The target is a DUF1801 domain-containing protein from Serratia.

Target sequence: MVQQVRRIAAACGNGVTESVKYGGIMFAHSQFFCGVFAYRHHVTVEFGHGYRLADSHNQLEGSGQYRRHIKLHSPAEVKSKHLADYIQQAYALTTG

Starting nanobody, numbered sequentially along the chain: EVQLVESGGGLVQAGGSLRLSCVASGITLSGNLTAWYRQPPGNERDWVATIYRRFINYADSVKGRFTVSRDNAKNTLYLQMNSLEPEDTATYYCWDSYRDIWGQGTLVTVSS

Predicted complex (target, then binder):
Amino acid sequence: MVQQVRRIAAACGNGVTESVKYGGIMFAHSQFFCGVFAYRHHVTVEFGHGYRLADSHNQLEGSGQYRRHIKLHSPAEVKSKHLADYIQQAYALTTG
Amino acid sequence: EVQLVESGGGLVQAGGSLRLSCVASGITLSGNLTAWYRQPPGNERDWVATIYRRFINYADSVKGRFTVSRDNAKNTLYLQMNSLEPEDTATYYCWDSYRDIWGQGTLVTVSS
């Protein structure tokens, strides 16, 4: 699952960089737009400015002012929770 | 079974053009984030182009020369490569994000 998320984030466009921070992989295009963190039984994708994402599929979790996340318990949830939509939106916010 | 099969590679002179195809079976490509990657000899696999719904993006090194498209009726992803340079020599792979699968690749060799 982590590698699948990495490839989705990297495929959003030019200039996506990865760094190992906070126990996970952070993705940036001029600024960080999401991170992926592996746990024993799930993977969490976090969006630092998740409040700005359109939650058209009601998959975002988190009650804080800025941060939202999506938990993935299986590879099938990448599609069923529409992960590519949220990652692409987060990337798009960095362009402009 | 889910498969992606690339074709259309070959030997071409610098300045030439090729069109690559990626035919999917067992999975419907429309609506999926799909991409082309390439692996130059002795190097890592590099991102080339992505198509996801109406979102299309290209690596800076190919922008303006390569065009990605998809024919949903044929369940096929295309990469039109124009103005080829020797640096474009690589094995080209298509990739589907939702199944995280790759094709076997098609070799493109650009001679000077």

Every structure and binding outcome here is a computed estimate, not a measurement.

What would you expect if N57I/D100L were applied to the binder?

Prediction: Expect much weaker binding. In the starting design, CDR2 residue N57 hydrogen-bonds to the backbone of target C12 and rests on G13, while CDR3 residue D100 forms a salt bridge with target R7 and packs against Q4. Hydrocarbon side chains can supply neither polar interaction, and the mutant has no reliable pose. Either mutation could be responsible.

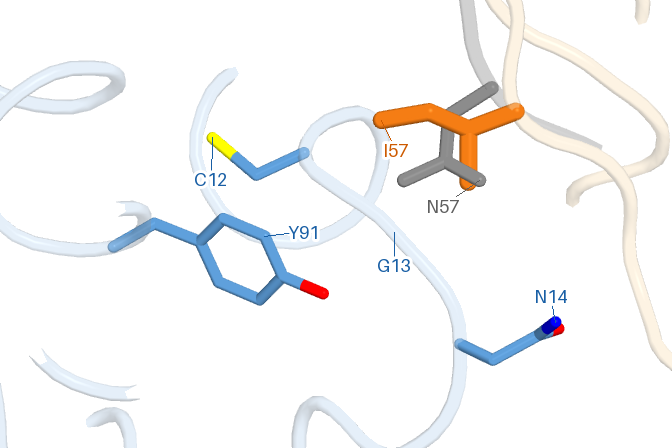
N57I near target C12, G13 and N14, with the old side chain gray, the new one orange and target residues blue. Here and below, any dashes link polar atoms that lie close in one sampled model; a bond that most other predictions lack is treated as absent in the text.

Does the D100S mutant outperform the running best, still the starting design?

Prediction: No, it underperforms by a wide margin and cannot be placed on the target with confidence. Serine is polar, but shorter than aspartate and uncharged. Since this is the only mutation, the salt bridge to target R7 looks important, and its loss could also account for the previous result.

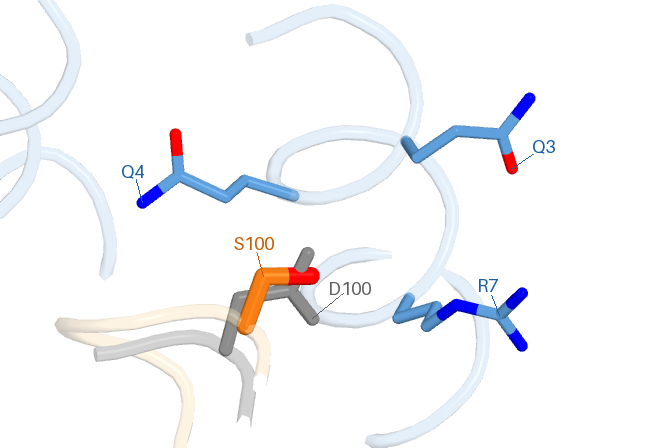
D100S beside target Q3, Q4 and R7.

Tell me whether the R53H/S97T mutant gains or loses affinity for the target.

Prediction: It loses a great deal of affinity, and no dependable pose emerges. R53 in CDR2 pairs with target D85, a salt bridge that the shorter, mostly neutral histidine is unlikely to keep. S97 in CDR3 lies against target I8 and makes a backbone hydrogen bond to Q4, so threonine's extra methyl may crowd that helix. The two effects cannot be separated.

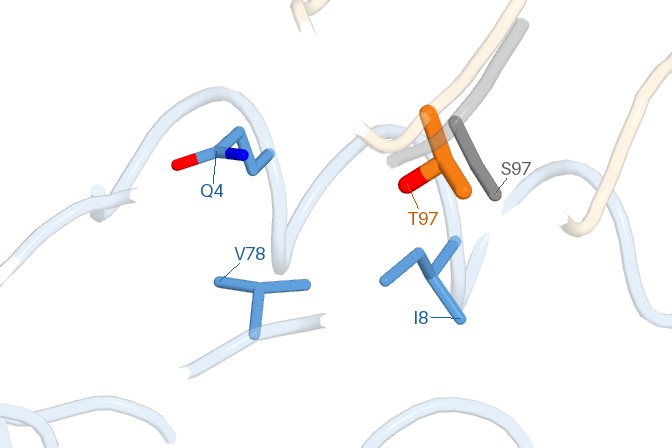
S97T among target Q4, I8 and V78.

Is the W95T/Y98L mutant expected to keep, gain or lose binding?

Prediction: Likely to lose binding heavily, with its placement left uncertain. Both positions are in CDR3. W95 covers target R7 and I8, while Y98 lies across target V78, K79 and A84 and bonds to Q4 through the backbone. Threonine offers little of tryptophan's broad surface, a plausible cause, although leucine's share is unknown.

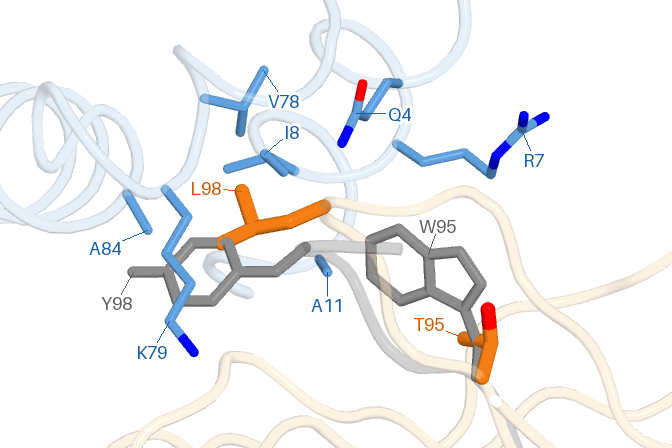
W95T/Y98L laid onto the earlier design's pose, near target R7, I8, V78, K79 and A84.

What would you expect from Y52W/R99G?

Prediction: Expect far weaker binding and no trustworthy pose. Y52 in CDR2 sits on target A84, D85 and Q88 and hydrogen-bonds to D85. Tryptophan may be too bulky there. R99 only grazes target Q4, but glycine could loosen the CDR3 backbone, whose neighboring residues bond to the target.

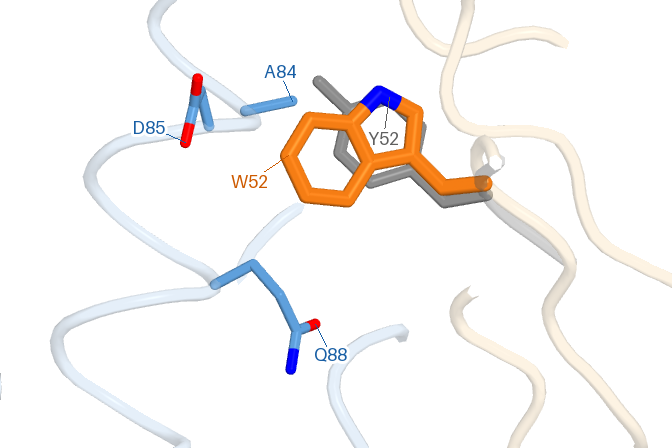
Y52W facing target A84, D85 and Q88.

Does the Y52L/N57W mutant bind better than the running best?

Prediction: No, they perform alike. L52 still touches target D85 but gives up tyrosine's hydrogen bond and its packing on A84 and Q88. W57 leaves target G13, hydrogen-bonds to the backbone of A11 and C12, and packs on C12 and Q88. Elsewhere, binder N32 gains a hydrogen bond to target K79, and binder F55 loses touch with Q88. Gains and losses seem to cancel, and the starting design stays.

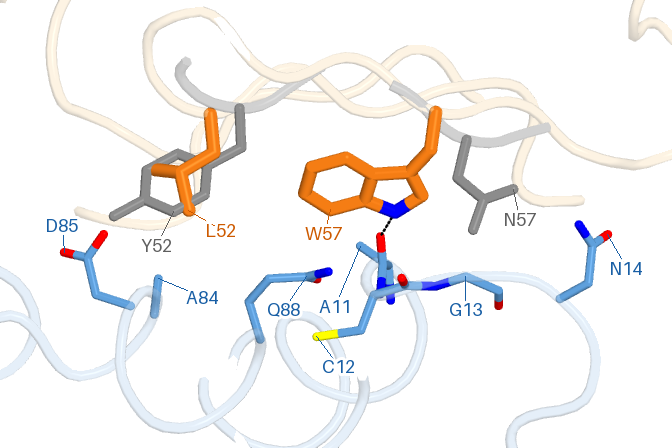
Y52L/N57W with target A11, C12, D85 and Q88.

Tell me whether Y52W/D100Y raises or lowers affinity.

Prediction: It lowers affinity sharply, leaving no credible pose. Tyrosine at 100 lacks the negative charge that pairs with target R7, which may be enough, given D100S. Tryptophan again replaces the tyrosine that bonds to target D85, but both of its appearances come with another mutation, so its own effect is unresolved.

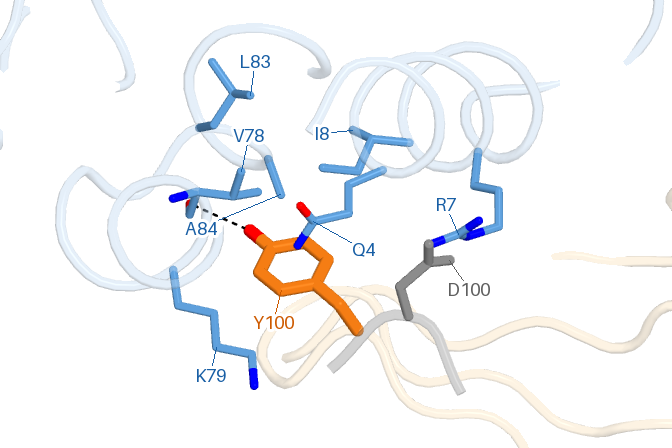
D100Y near target Q4, R7 and I8.

Should the T50F mutant keep, gain or lose binding?

Prediction: Likely to lose much of its binding. T50 in CDR2 sits against target A11 and hydrogen-bonds to its backbone. Phenylalanine removes the hydroxyl and puts a large ring where the two proteins approach closely. This mutation alone leaves the pose in doubt, suggesting that the site needs a small side chain, a hydrogen-bond donor or both.

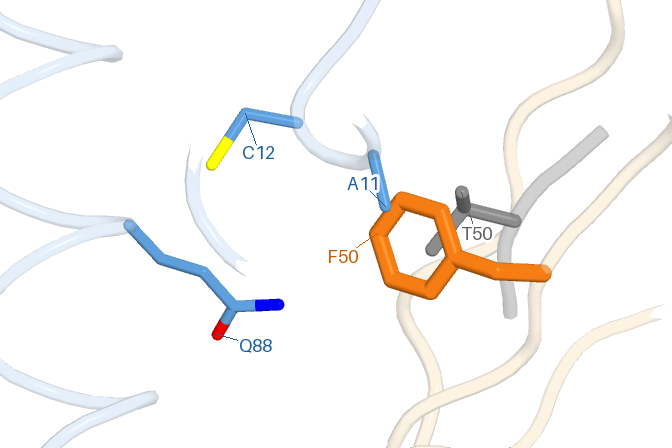
T50F beside target A11, C12 and Q88.

What would you expect if the binder carried S97Y/Y98F?

Prediction: Expect much weaker binding, without a convincing pose. Both original residues make backbone hydrogen bonds to target Q4. Y98F removes only a hydroxyl from the ring lying on target V78, K79 and A84, whereas S97Y adds a whole ring next to I8. Crowding at 97 is the likelier explanation, though it is not tested alone.

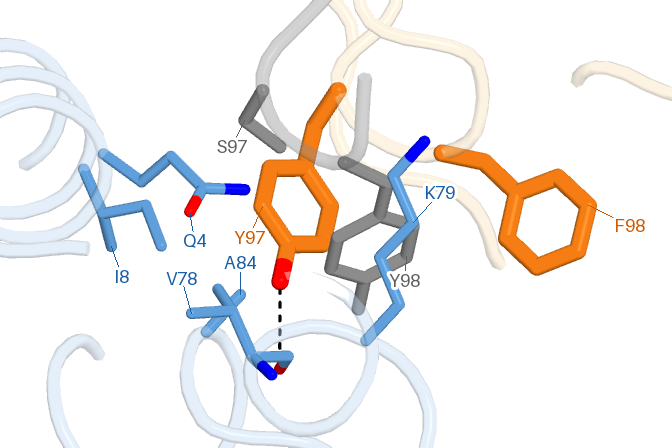
S97Y/Y98F with target Q4, I8, V78, K79 and A84.

Does the F55T/Y58H mutant outperform the running best?

Prediction: No, the two are about level, so neither CDR2 mutation is kept. F55 packs on target C12 and Q88, while T55 merely brushes Q88. H58 preserves the bond to target N14, which uses the binder's backbone and so need not depend on tyrosine. The ring at 55 appears dispensable, at least in this pairing.

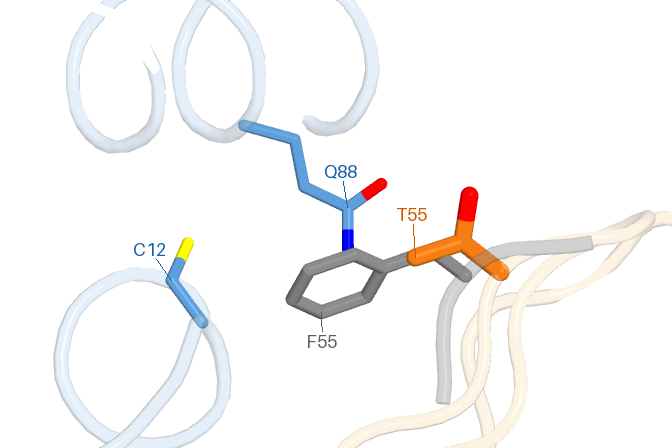
F55T near target C12 and Q88.

Tell me whether the Y98V mutant gains or loses affinity.

Prediction: It gains affinity and becomes the running best. V98 retains the backbone hydrogen bond to target Q4 and the packing on K79, but no longer reaches V78 or A84. The contacts do not explain the gain; a compact, branched residue may simply suit the loop's shape. Tyrosine is evidently not required, which shifts suspicion toward the partner mutations of Y98L and Y98F.

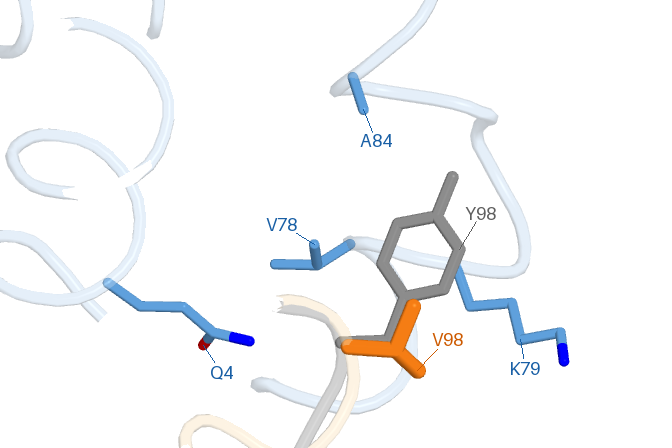
Y98V among target Q4, V78, K79 and A84.

With V98 in place, is L33I/Y58W expected to keep, gain or lose binding?

Prediction: Likely to lose binding, and the pair is dropped. In CDR1, I33 packs on target A84 just as leucine does. W58, however, loses the backbone hydrogen bond to target N14 and hardly touches it. Binder W95 picks up target A11, but binder W47, F55 and D60 lose their packing on A11, Q88 and N14, respectively. The spread of changes suggests a shifted binder, which either mutation could cause.

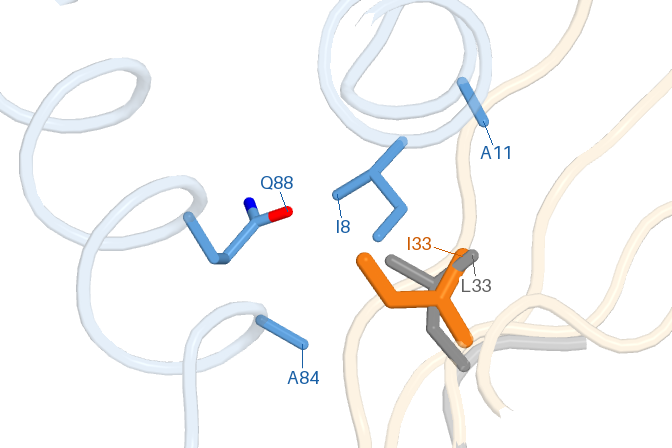
L33I with target I8, A11, A84 and Q88.

What would you expect from adding T50I/Y52S to the running best?

Prediction: Expect far weaker binding, with no well-defined pose. Isoleucine is branched like threonine but cannot hydrogen-bond to the backbone of target A11. Serine is probably too short to replace tyrosine's packing on target A84, D85 and Q88 or its bond to the D85 backbone. The result agrees with T50F, although both mutations may contribute.

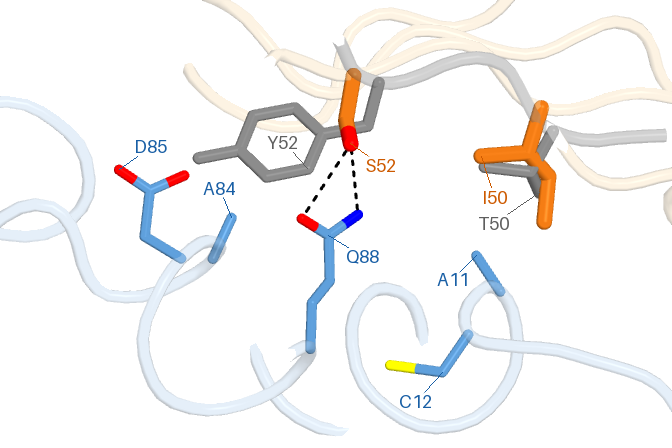
T50I/Y52S near target A11, A84, D85 and Q88.

Does the L33M/R53K mutant outperform the running best?

Prediction: Yes, it outperforms, and both mutations join V98. M33 keeps leucine's contact with target A84 and also reaches I8, so its flexible, nonpolar chain spans two target helices. K53 retains the positive charge and the salt bridge to target D85. The added packing is an appealing explanation, but neither mutation is tested separately.

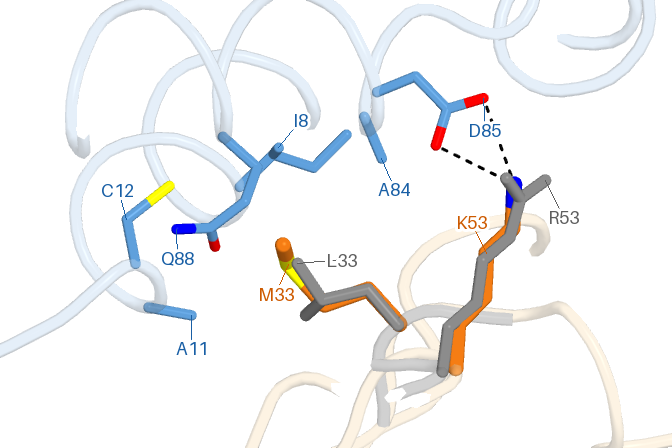
L33M/R53K with target I8, A84 and D85.

Tell me whether Y52L/F55W gains or loses affinity on this background.

Prediction: It gains affinity and becomes the running best. Y52 here packs on target A84 and D85 and hydrogen-bonds to D85; L52 gives up those bonds and packs on A84 and Q88. W55 trades phenylalanine's contact with target C12 for Q89 while staying on Q88. Binder N32 and N57 also gain hydrogen bonds to target K79 and Q88, respectively. Leucine and tryptophan may together fit this helix better. Y52L brings no net gain alongside N57W, so its value may depend on its neighbors.

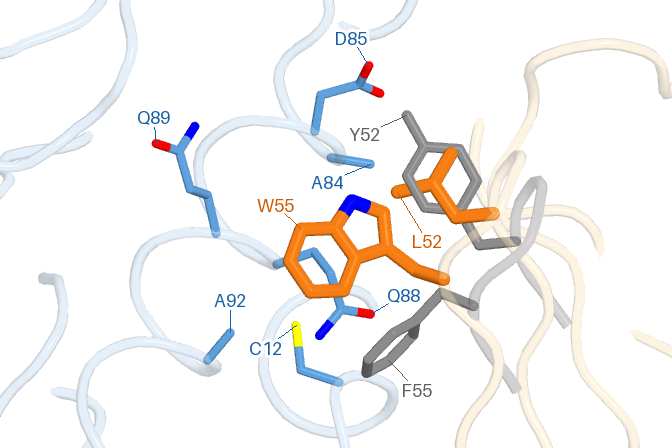
Y52L/F55W along target A84, D85, Q88 and Q89.

Is the T50Y/S97F mutant expected to keep, gain or lose binding?

Prediction: Likely to lose binding badly, with no reliable pose, so the running best stands. Rings replace the threonine that bonds to the backbone of target A11 and the serine tucked against target Q4 and I8. Tyrosine has a hydroxyl, but probably holds it too far out to stand in for threonine's. Crowding at either site would fit the earlier mutants.

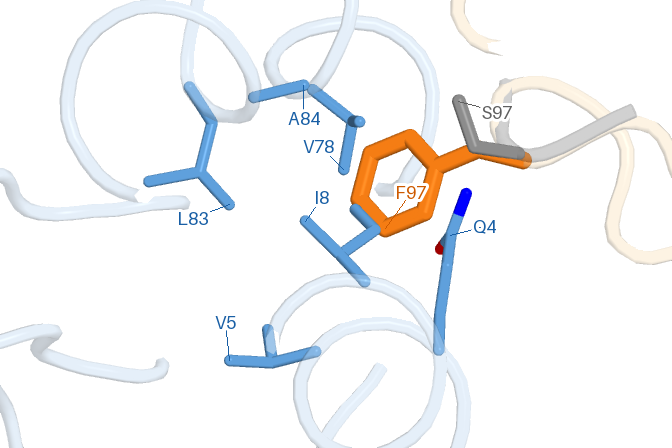
S97F laid onto the earlier design's pose, near target Q4, I8 and V78.

The best design overall carries L33M/Y52L/R53K/F55W/Y98V. It has a confidently modelled interface and is predicted to bind far better than the starting nanobody.

Final sequence: EVQLVESGGGLVQAGGSLRLSCVASGITLSGNMTAWYRQPPGNERDWVATILKRWINYADSVKGRFTVSRDNAKNTLYLQMNSLEPEDTATYYCWDSVRDIWGQGTLVTVSS

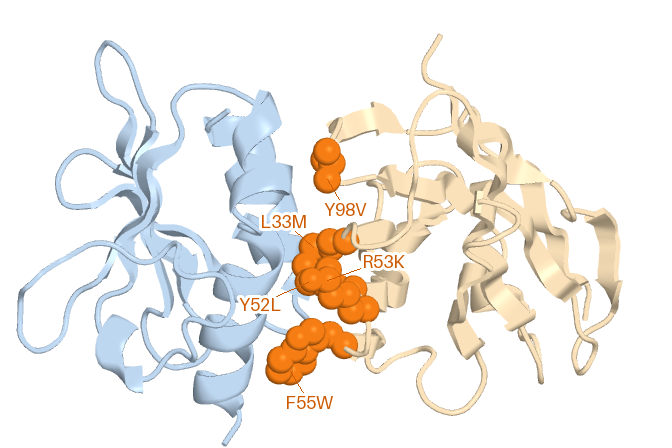
The final complex, with the target pale blue, the binder pale orange and the side chains that differ from the start as orange spheres.

Along the target helix bearing Q4, R7, I8 and A11, the predictions favor an acidic binder residue at 100 to pair with R7 and a small hydrogen-bond donor at 50 for the A11 backbone. These have the most direct support. Broad packing from W95 and a small serine at 97 also appear preferred, though both are changed only in pairs. On the adjoining target loop, binder 57 bonds to the C12 backbone, Y58 and D60 bond to N14, and framework W47 covers A11, G13 and N14.

Across the rest of the site, the predictions favor compact valine at binder position 98 against target K79, flexible methionine at 33 between target I8 and A84, and a positive charge at 53 for target D85. Leucine at 52 with tryptophan at 55 suits target A84, Q88 and Q89. The changes to avoid are removing the charge at 100 and putting bulky or nonpolar residues at 50. With less certainty, the predictions also disfavor enlarging 97, shrinking 95, histidine at 53, tryptophan or serine at 52, and tryptophan at 58.